A methionine on a helix of the target, an MxaD family protein from a Cellvibrionales bacterium, faces the fourth helix of a 77-residue minibinder. Nothing here has been assayed: the structures and all effects on binding are a model's predictions.

The target, possibly one domain of the protein: MVELTVIRNISASIDTVWAVLDDYGNLSWIPGADNVEVIGEGVGMTRRLHMPGLDSPIDETLTAKDIAAKTFSYTIPKNAVIPFDDYNATVSVTGDGGSATVNWYCSFDQGDVPEADAKSMIEGSYTMMLDALADKLEA

The starting binder: SPLTLDEKIERIRRRLRRVDPDDPEEVREIFEEIVEAGATEEEAEQLVDLIDFYRDHPDFLDFHLDILKIKIRRAAR

Folding the sequences together gives this model.
Amino acid sequence: MVELTVIRNISASIDTVWAVLDDYGNLSWIPGADNVEVIGEGVGMTRRLHMPGLDSPIDETLTAKDIAAKTFSYTIPKNAVIPFDDYNATVSVTGDGGSATVNWYCSFDQGDVPEADAKSMIEGSYTMMLDALADKLEA
Amino acid sequence: SPLTLDEKIERIRRRLRRVDPDDPEEVREIFEEIVEAGATEEEAEQLVDLIDFYRDHPDFLDFHLDILKIKIRRAAR
């Protein structure tokens, strides 16, 4: 069982940051992640990400959203790219004035993957995506 | 002493970031280095096919190499 959180402060308002993240099926803010299928709408919808060089898509299914609290949760079924069981993540946006803090939490069962390798993979992914978000919104 | 998998992956990362994609000999050498680290030929081909993509998206290289490292360690078990 692995739990981790990546936190990023972004020099943009909460509403600006949330507006990007709230649009669950739109990952155009991640450079290179431009092949996304959207299946369904609202809670239960899946964003299916086809990444260059990866054999299988990554399905991310929205399980909860609270617009007033500016948080949502999603799952990723175990797959060849992310070989983890019970992957659950929660993204939330807080802050005040002209800056926002994004908190990206997840938990999963890493199985036979060493904990350090599993943490490095997911933390690296979250860091990359939050850096891209900041680059888009602070430019 | 022999290189660890982490050290081998770091060498491959550096070579993929600097390689001339129009130099077929250098691309072939990197392919062989990836296979020698424990990857399949299909996994090595997937990486070298994306050399130009990694120039514009170096963070995806890091992500793909983390995936590869996990696959290599699991195959060795």
């Amino acid at each position: 069982m692995v739990e981790l959180t990546v936190i990023r402060n972004i020099s943009a308002s909460i509403d600006t940051v949330w507006a990007v993240l709230d649009d669950y099926g739109n990952l155009s803010w991640i450079p290179g992640a431009d092949n996304v299928e959207v299946i369904g709408e609202g809670v239960g919808m899946t964003r299916r990400l086809h990444m260059p060089g990866l054999d299988s898509p990554i399905d991310e299914t929205l399980t909860a959203k609270d617009i007033a609290a500016k948080t949502f949760s999603y799952t990723i079924p175990k797959n060849a790219v992310i070989p983890f069981d019970d992957y659950n993540a929660t993204v939330s946006v807080t802050g005040d004035g002209g800056s926002a803090t994004v908190n990206w939490y997840c938990s999963f069962d890493q199985g036979d993957v060493p904990e350090a390798d599993a943490k490095s993979m997911i933390e690296g992914s979250y860091t990359m995506m939050l850096d891209a978000l900041a680059d888009k919104l602070e430019a | 002493s022999p290189l660890t998998l982490d050290e081998k992956i770091e060498r491959i990362r550096r070579r993929l970031r600097r390689v001339d994609p129009d130099d077929p000999e250098e691309v072939r050498e990197i392919f062989e280095e990836i296979v020698e680290a424990g990857a399949t030929e299909e996994e090595a081909e997937q990486l070298v096919d994306l050399i130009d993509f990694y120039r514009d998206h170096p963070d995806f290289l890091d992500f793909h190499l983390d995936i590869l490292k996990i696959k290599i360690r699991r195959a060795a078990r």

That methionine is M121. Binder F63, D66 and I70 pack against it, while L50, F53 and F60 lie on the target loops around G32 and P52. Nearby, binder K69, R73 and R74 form salt bridges with target D117 or D112. Each mutant is made from, and compared with, the working design, meaning the best so far.

## Mutant 1: L50K and F60L

Carrying L50K and F60L, the binder is predicted to interact far more weakly than the starting design. Binder L50 packs on target P52 and G53, and F60 on G32 and M51. The mutant has no reliable pose. A charge and a smaller side chain may cover these loops poorly.

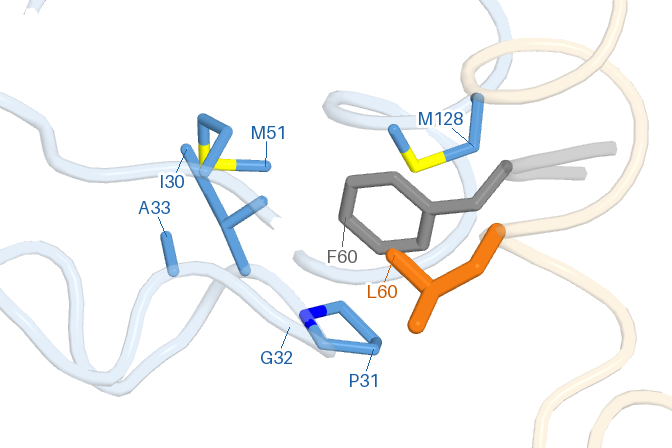
F60L beside target P31, G32, M51 and M128, with the old side chain gray, the new one orange and target residues blue. Dashes in these pictures mark polar contacts in a single prediction; only those that persist from model to model count as bonds in the text.

## Mutant 2: F63Y and R74I

With F63Y and R74I, predicted binding goes down. Y63 keeps the contact with target M121 and reaches S125. I74 packs on target P83 and V113 but cannot form arginine's salt bridge with D112. That loss, or a hydroxyl in nonpolar surroundings, may outweigh the added packing.

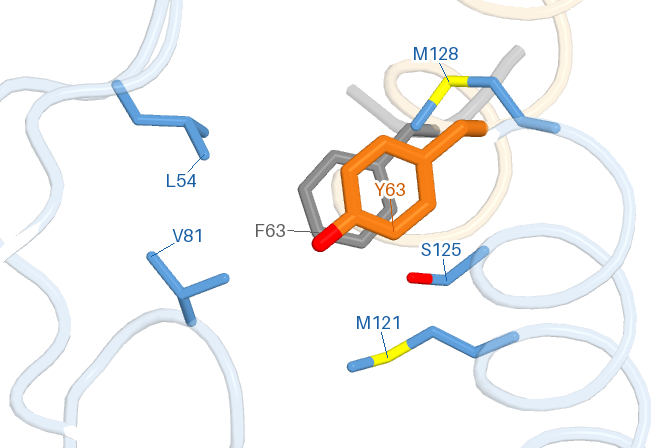
F63Y among target L54, V81, M121, S125 and M128.

## Mutant 3: L50N and D66E

Introduced into the binder, L50N and D66E severely compromise predicted affinity. Asparagine puts a polar group where leucine covers target P52 and G53, and glutamate lengthens the acid lying against target M121. The model cannot place this mutant with confidence, and either replacement could be responsible.

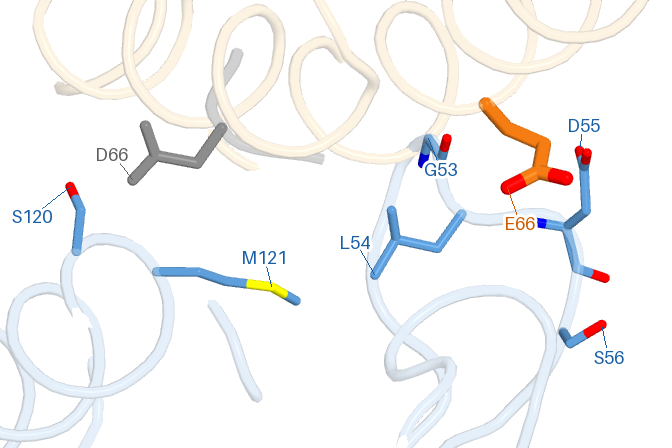
D66E near target S120 and M121, with the mutant laid onto the earlier pose.

## Mutant 4: D59A and R73L

The binder with D59A and R73L forms a much weaker modelled interaction than the working design. Alanine trims the side chain packed on target M128, and leucine cannot supply the salt bridge to target D117. Losing that pairing is a plausible cause, but no trustworthy pose emerges to support it.

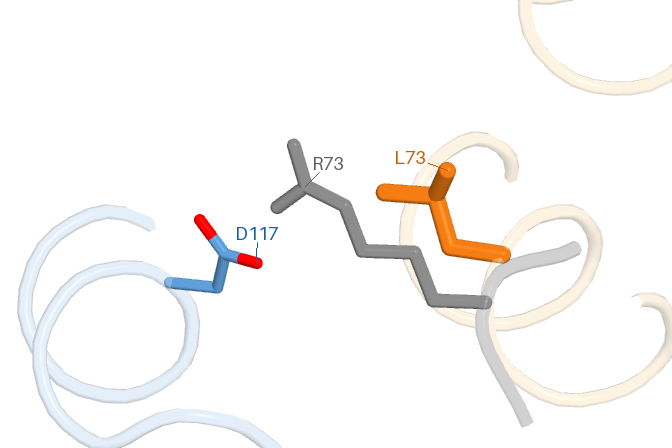
R73L beside target D117.

## Mutant 5: D66G and R74N

For D66G and R74N, computed binding falls. Binder D66 packs on target M121 and R74 pairs with target D112, whereas neither new residue keeps a steady contact. Glycine also tends to destabilize helices, which could add to the cost.

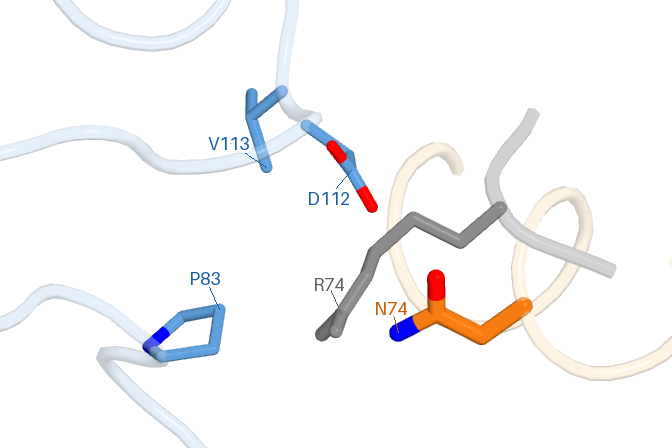
R74N near target P83, D112 and V113.

## Mutant 6: F63W and H64L

Together, F63W and H64L give a greatly improved predicted affinity. Where phenylalanine packs only on target M121, tryptophan also reaches M51, L54, I58 and S125. L64 gives up histidine's hydrogen bond to the backbone of target P52 but stays against L54.

The larger ring appears to fill a mostly nonpolar hollow, with leucine a suitable neighbour, although this mutant cannot divide the credit. Both replacements enter the working design.

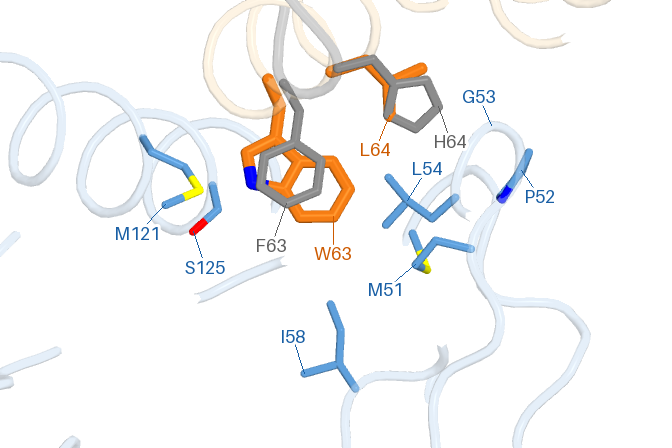
F63W and H64L among target M51, P52, L54, I58, M121 and S125.

## Mutant 7: L64Y and D66K

Carrying L64Y and D66K, the binder is expected to hold the target less tightly. Y64 still packs on target L54 and restores a hydrogen bond to the P52 backbone. In the working design, D66 hydrogen-bonds to target S120 and the M121 backbone and packs on both residues. K66 touches only S120, bonding to its backbone, and binder W63 also loses M121. Poorer coverage of that methionine may explain the decline.

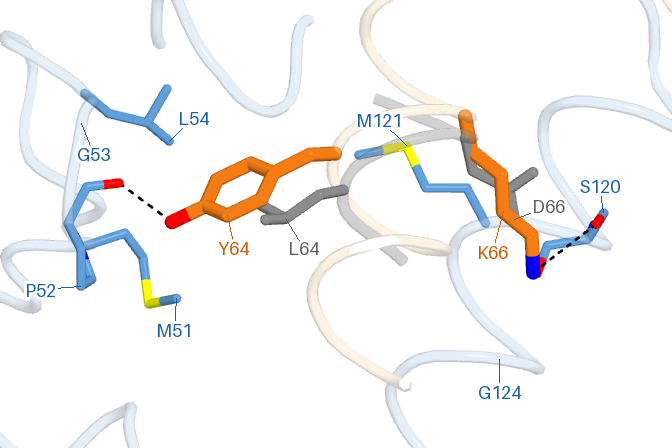
D66K and L64Y near target P52, L54, S120 and M121.

## Mutant 8: I70A and R74M

With I70A and R74M, predicted binding drops sharply. Binder I70 packs on target V113, D117 and M121, while R74 lies on P83 and V113 and pairs with D112. No dependable pose remains. Alanine probably leaves a gap, and methionine cannot replace the charge.

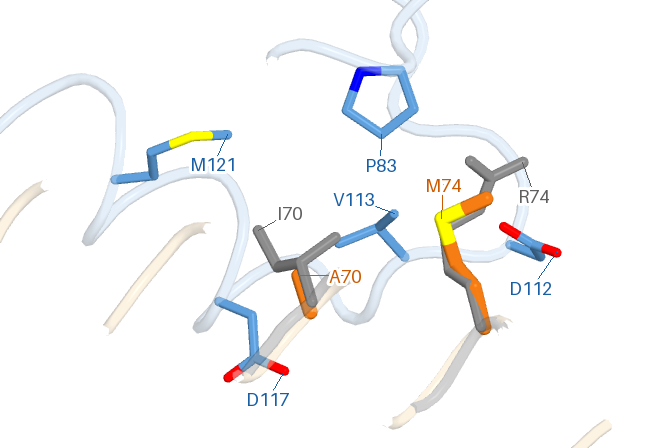
I70A and R74M near target P83, D112, V113, D117 and M121, with the mutant laid onto the earlier pose.

## Mutant 9: H57E and R77Q

Introduced together, H57E and R77Q leave predicted affinity about the same. E57 packs on target P31 as histidine does. R77 only grazes target D112 and P114, and Q77 just brushes D112. These binder loop positions seem tolerant, but neither replacement is kept.

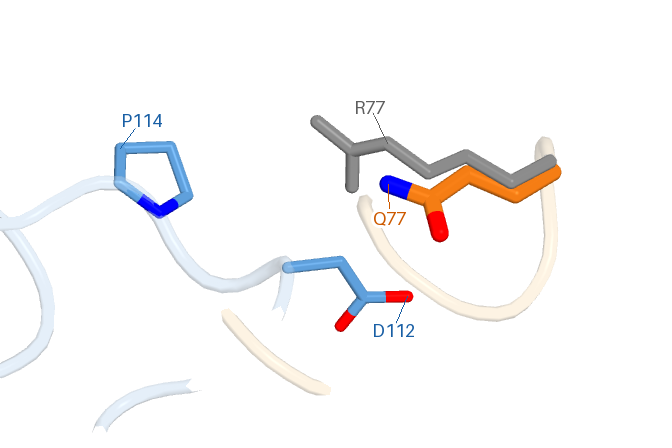
R77Q beside target D112 and P114.

## Mutant 10: W63F and I67K

The binder bearing W63F and I67K makes a far weaker predicted interaction, with no convincing pose. Phenylalanine shrinks the ring in the hollow. Lysine brings a charge to where isoleucine packs on target L54, V81 and M121, a nonpolar patch with little to compensate it.

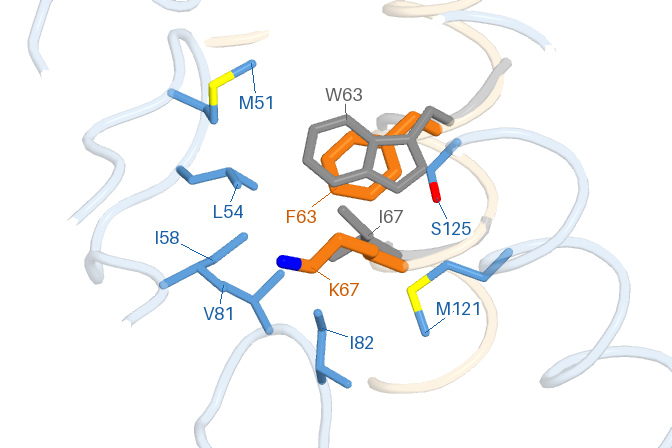
W63F and I67K among target L54, I58, V81 and M121, with the mutant laid onto the earlier pose.

## Mutant 11: D66Y and K71Q

For D66Y and K71Q, modelled binding goes down steeply. Y66 loses aspartate's hydrogen bonds and packing at target S120 and M121, and Q71 loses lysine's faint contact with target A80. The whole binder shifts, and neither new residue touches the target steadily. Tyrosine may be too bulky for aspartate's place.

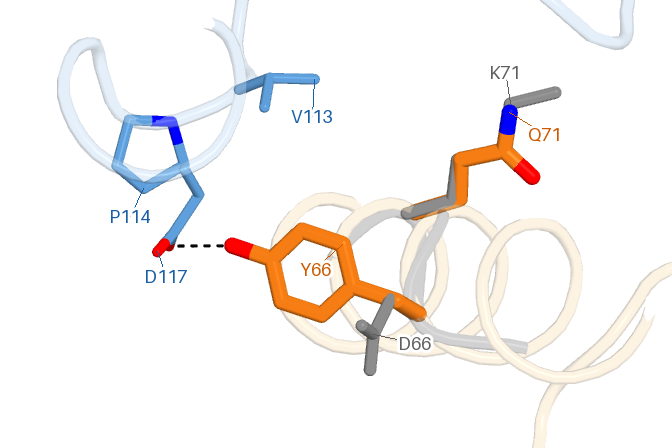
D66Y and K71Q with target V113, P114 and D117, the old binder laid onto the new pose.

## Mutant 12: W63F and I67L

Placed in the working design, W63F and I67L reduce predicted affinity. Of tryptophan's contacts, F63 keeps only target M121. L67 holds target V81 and M121 but loses L54. The decline is milder than in mutant 10, which differs only in having lysine at 67, suggesting that this position prefers a nonpolar side chain.

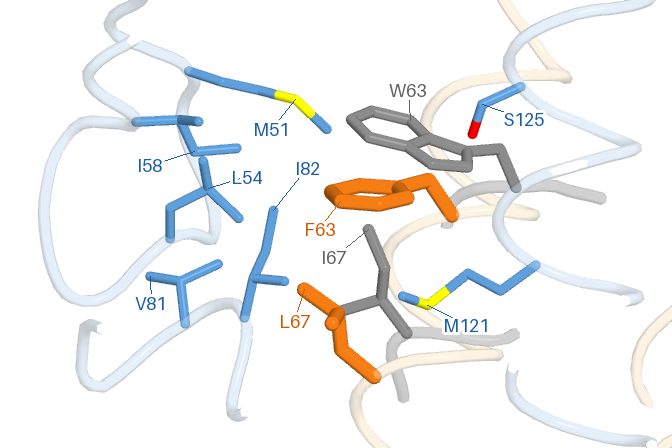
W63F and I67L among target M51, L54, I58, V81 and M121.

## Mutant 13: I70L and R77K

Carrying I70L and R77K, the binder has a much weaker computed interaction than the working design. L70 keeps target V113 and gains P83, but leaves D117 and M121, and binder W63 loses M121 too. K77 turns a marginal contact into a hydrogen bond with the backbone of target D112. Isoleucine's branching may matter for seating the helix against M121.

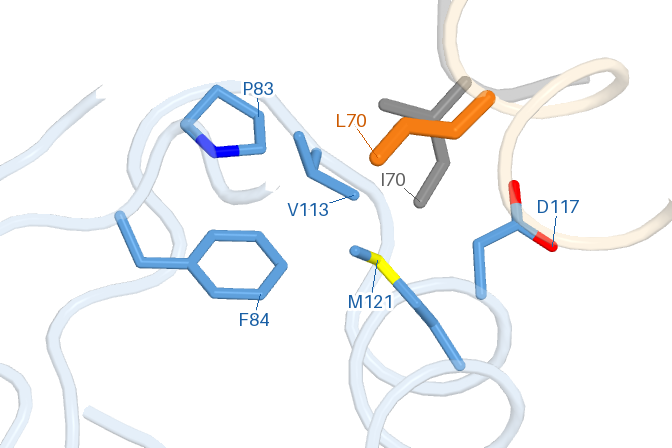
I70L among target P83, F84, V113, D117 and M121.

## Mutant 14: D66E and I67A

With D66E and I67A, expected binding falls a long way, and the pose is uncertain. Glutamate may be too long to reproduce aspartate's hydrogen bonds at target S120 and M121. Alanine removes most of the side chain packed on target L54, V81 and M121. Either could disturb the fit.

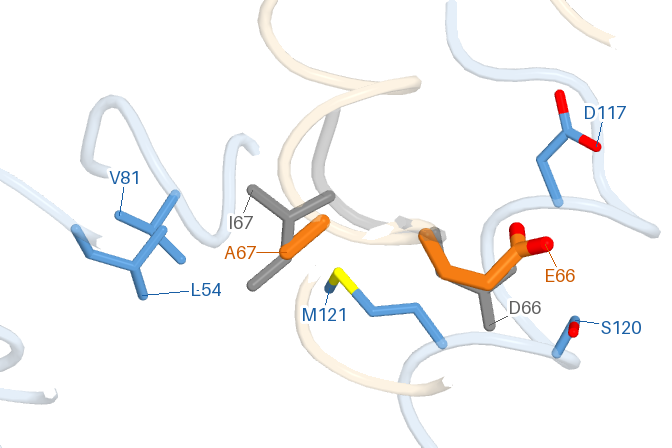
D66E and I67A near target L54, V81, S120 and M121.

## Mutant 15: W63F and R77Q

Introduced into the binder, W63F and R77Q lower predicted affinity. F63 packs on target L54, V81, M121 and S125 but misses M51 and I58, which tryptophan reaches. Q77 again only skims target D112. Since R77Q is part of the neutral mutant 9, the smaller ring is the likelier cause.

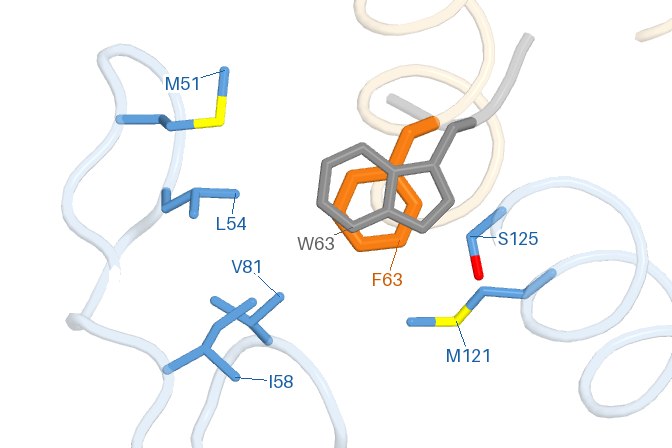
W63F among target M51, L54, I58, V81, M121 and S125.

## Mutant 16: F53Q and I67V

The binder with F53Q and I67V forms a stronger predicted interaction than the working design. F53 packs on target P31 and G32, whereas Q53 has no steady contact. V67 keeps target V81 and M121 but lets go of L54.

Meanwhile, binder Y54 settles onto target G32 and P52, and W63 gains V81. The replacements may make room for these neighbours, though their separate effects are unknown. Both are carried forward.

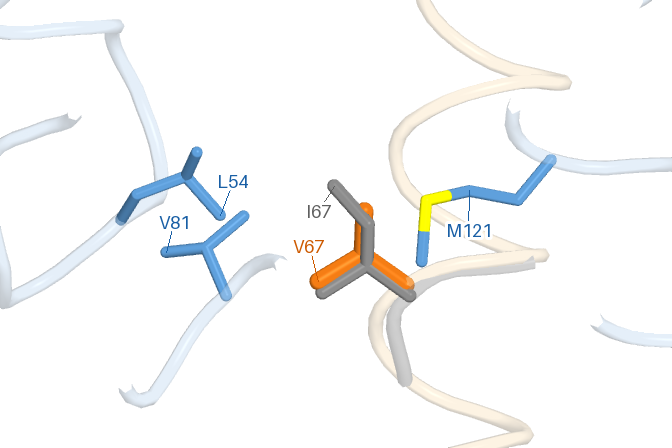
I67V beside target L54, V81 and M121.

## Mutant 17: W63F and L64K

For W63F and L64K, predicted binding plunges, and the model finds no secure placement. Binder W63 now spans target L54, I58, V81, M121 and S125, with L64 also on L54. A smaller ring and an adjacent charge probably both suit this nonpolar surface poorly.

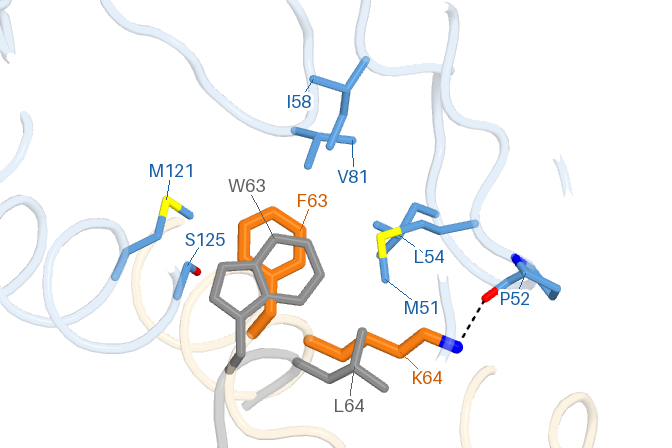
W63F and L64K among target P52, L54, I58, V81 and M121.

## Mutant 18: Y54D and R74L

Together, Y54D and R74L compromise modelled affinity. Aspartate loses tyrosine's packing on target G32 and P52. L74 keeps target P83 and V113 and removes a like-charge approach to K78, but gives up the D112 salt bridge. The lost ring and the lost pairing are both plausible causes.

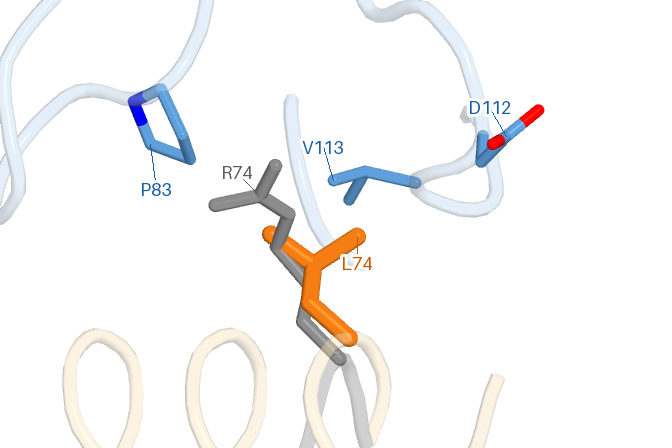
R74L beside target P83, D112 and V113.

## Mutant 19: Y54I and K69R

Carrying Y54I and K69R, the binder is predicted to interact far more weakly, and has no credible pose. Isoleucine replaces the flat ring lying on target G32 and P52. Arginine keeps the charge with which lysine pairs to target D117. Shape may matter at either position, but the contacts do not explain so large a loss.

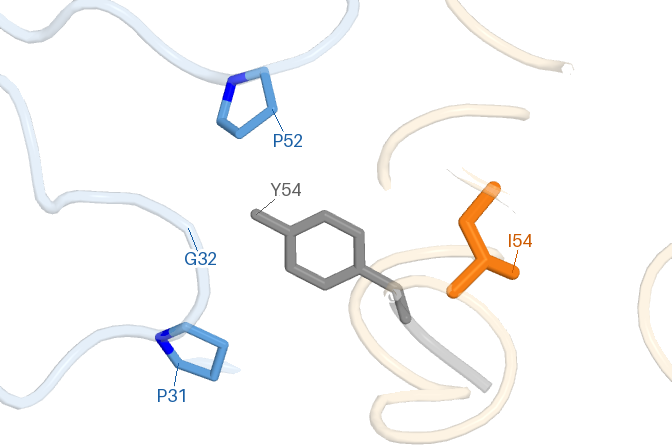
Y54I near target P31, G32 and P52.

## What the target wants

The best design is mutant 16, which carries F53Q, F63W, H64L and I67V. It has a confidently modelled interface and is predicted to bind far better than the start.

Its sequence: SPLTLDEKIERIRRRLRRVDPDDPEEVREIFEEIVEAGATEEEAEQLVDLIDQYRDHPDFLDWLLDVLKIKIRRAAR

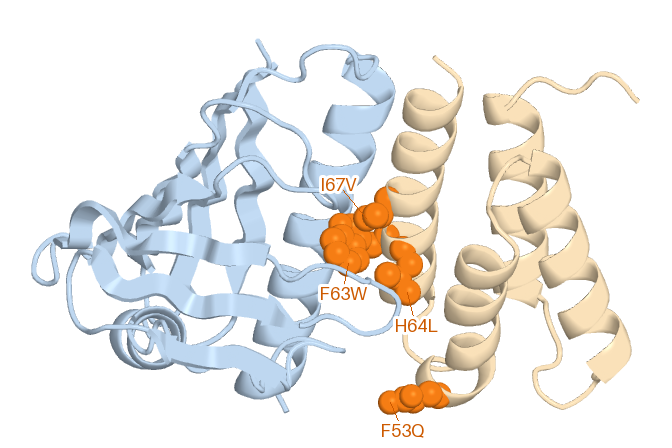
The final complex, with the target pale blue, the binder pale orange and side chains that differ from the start as orange spheres.

The predictions favor a nonpolar core on the binder's fourth helix: tryptophan at 63, in the hollow lined by target L54, I58, V81 and M121, supported by leucine at 64, valine at 67 and isoleucine at 70. Around it, they favor a short aspartate at 66, hydrogen-bonded to target S120, and L50, Y54 and F60 covering the target's P52 loop. At the acidic edge, the favored design pairs K69 and R73 with target D117, and R74 with D112. Binder positions 57 and 77 look more forgiving, and 53 needs no ring in this design.

Because every mutant combines replacements, these preferences are inferences. The predictions argue against shrinking W63, placing lysine at 64 or 67, cutting 67 or 70 to alanine, swapping I70 for leucine, changing D66, making 50 polar, or removing the ring at 54 or the charges at 73 and 74.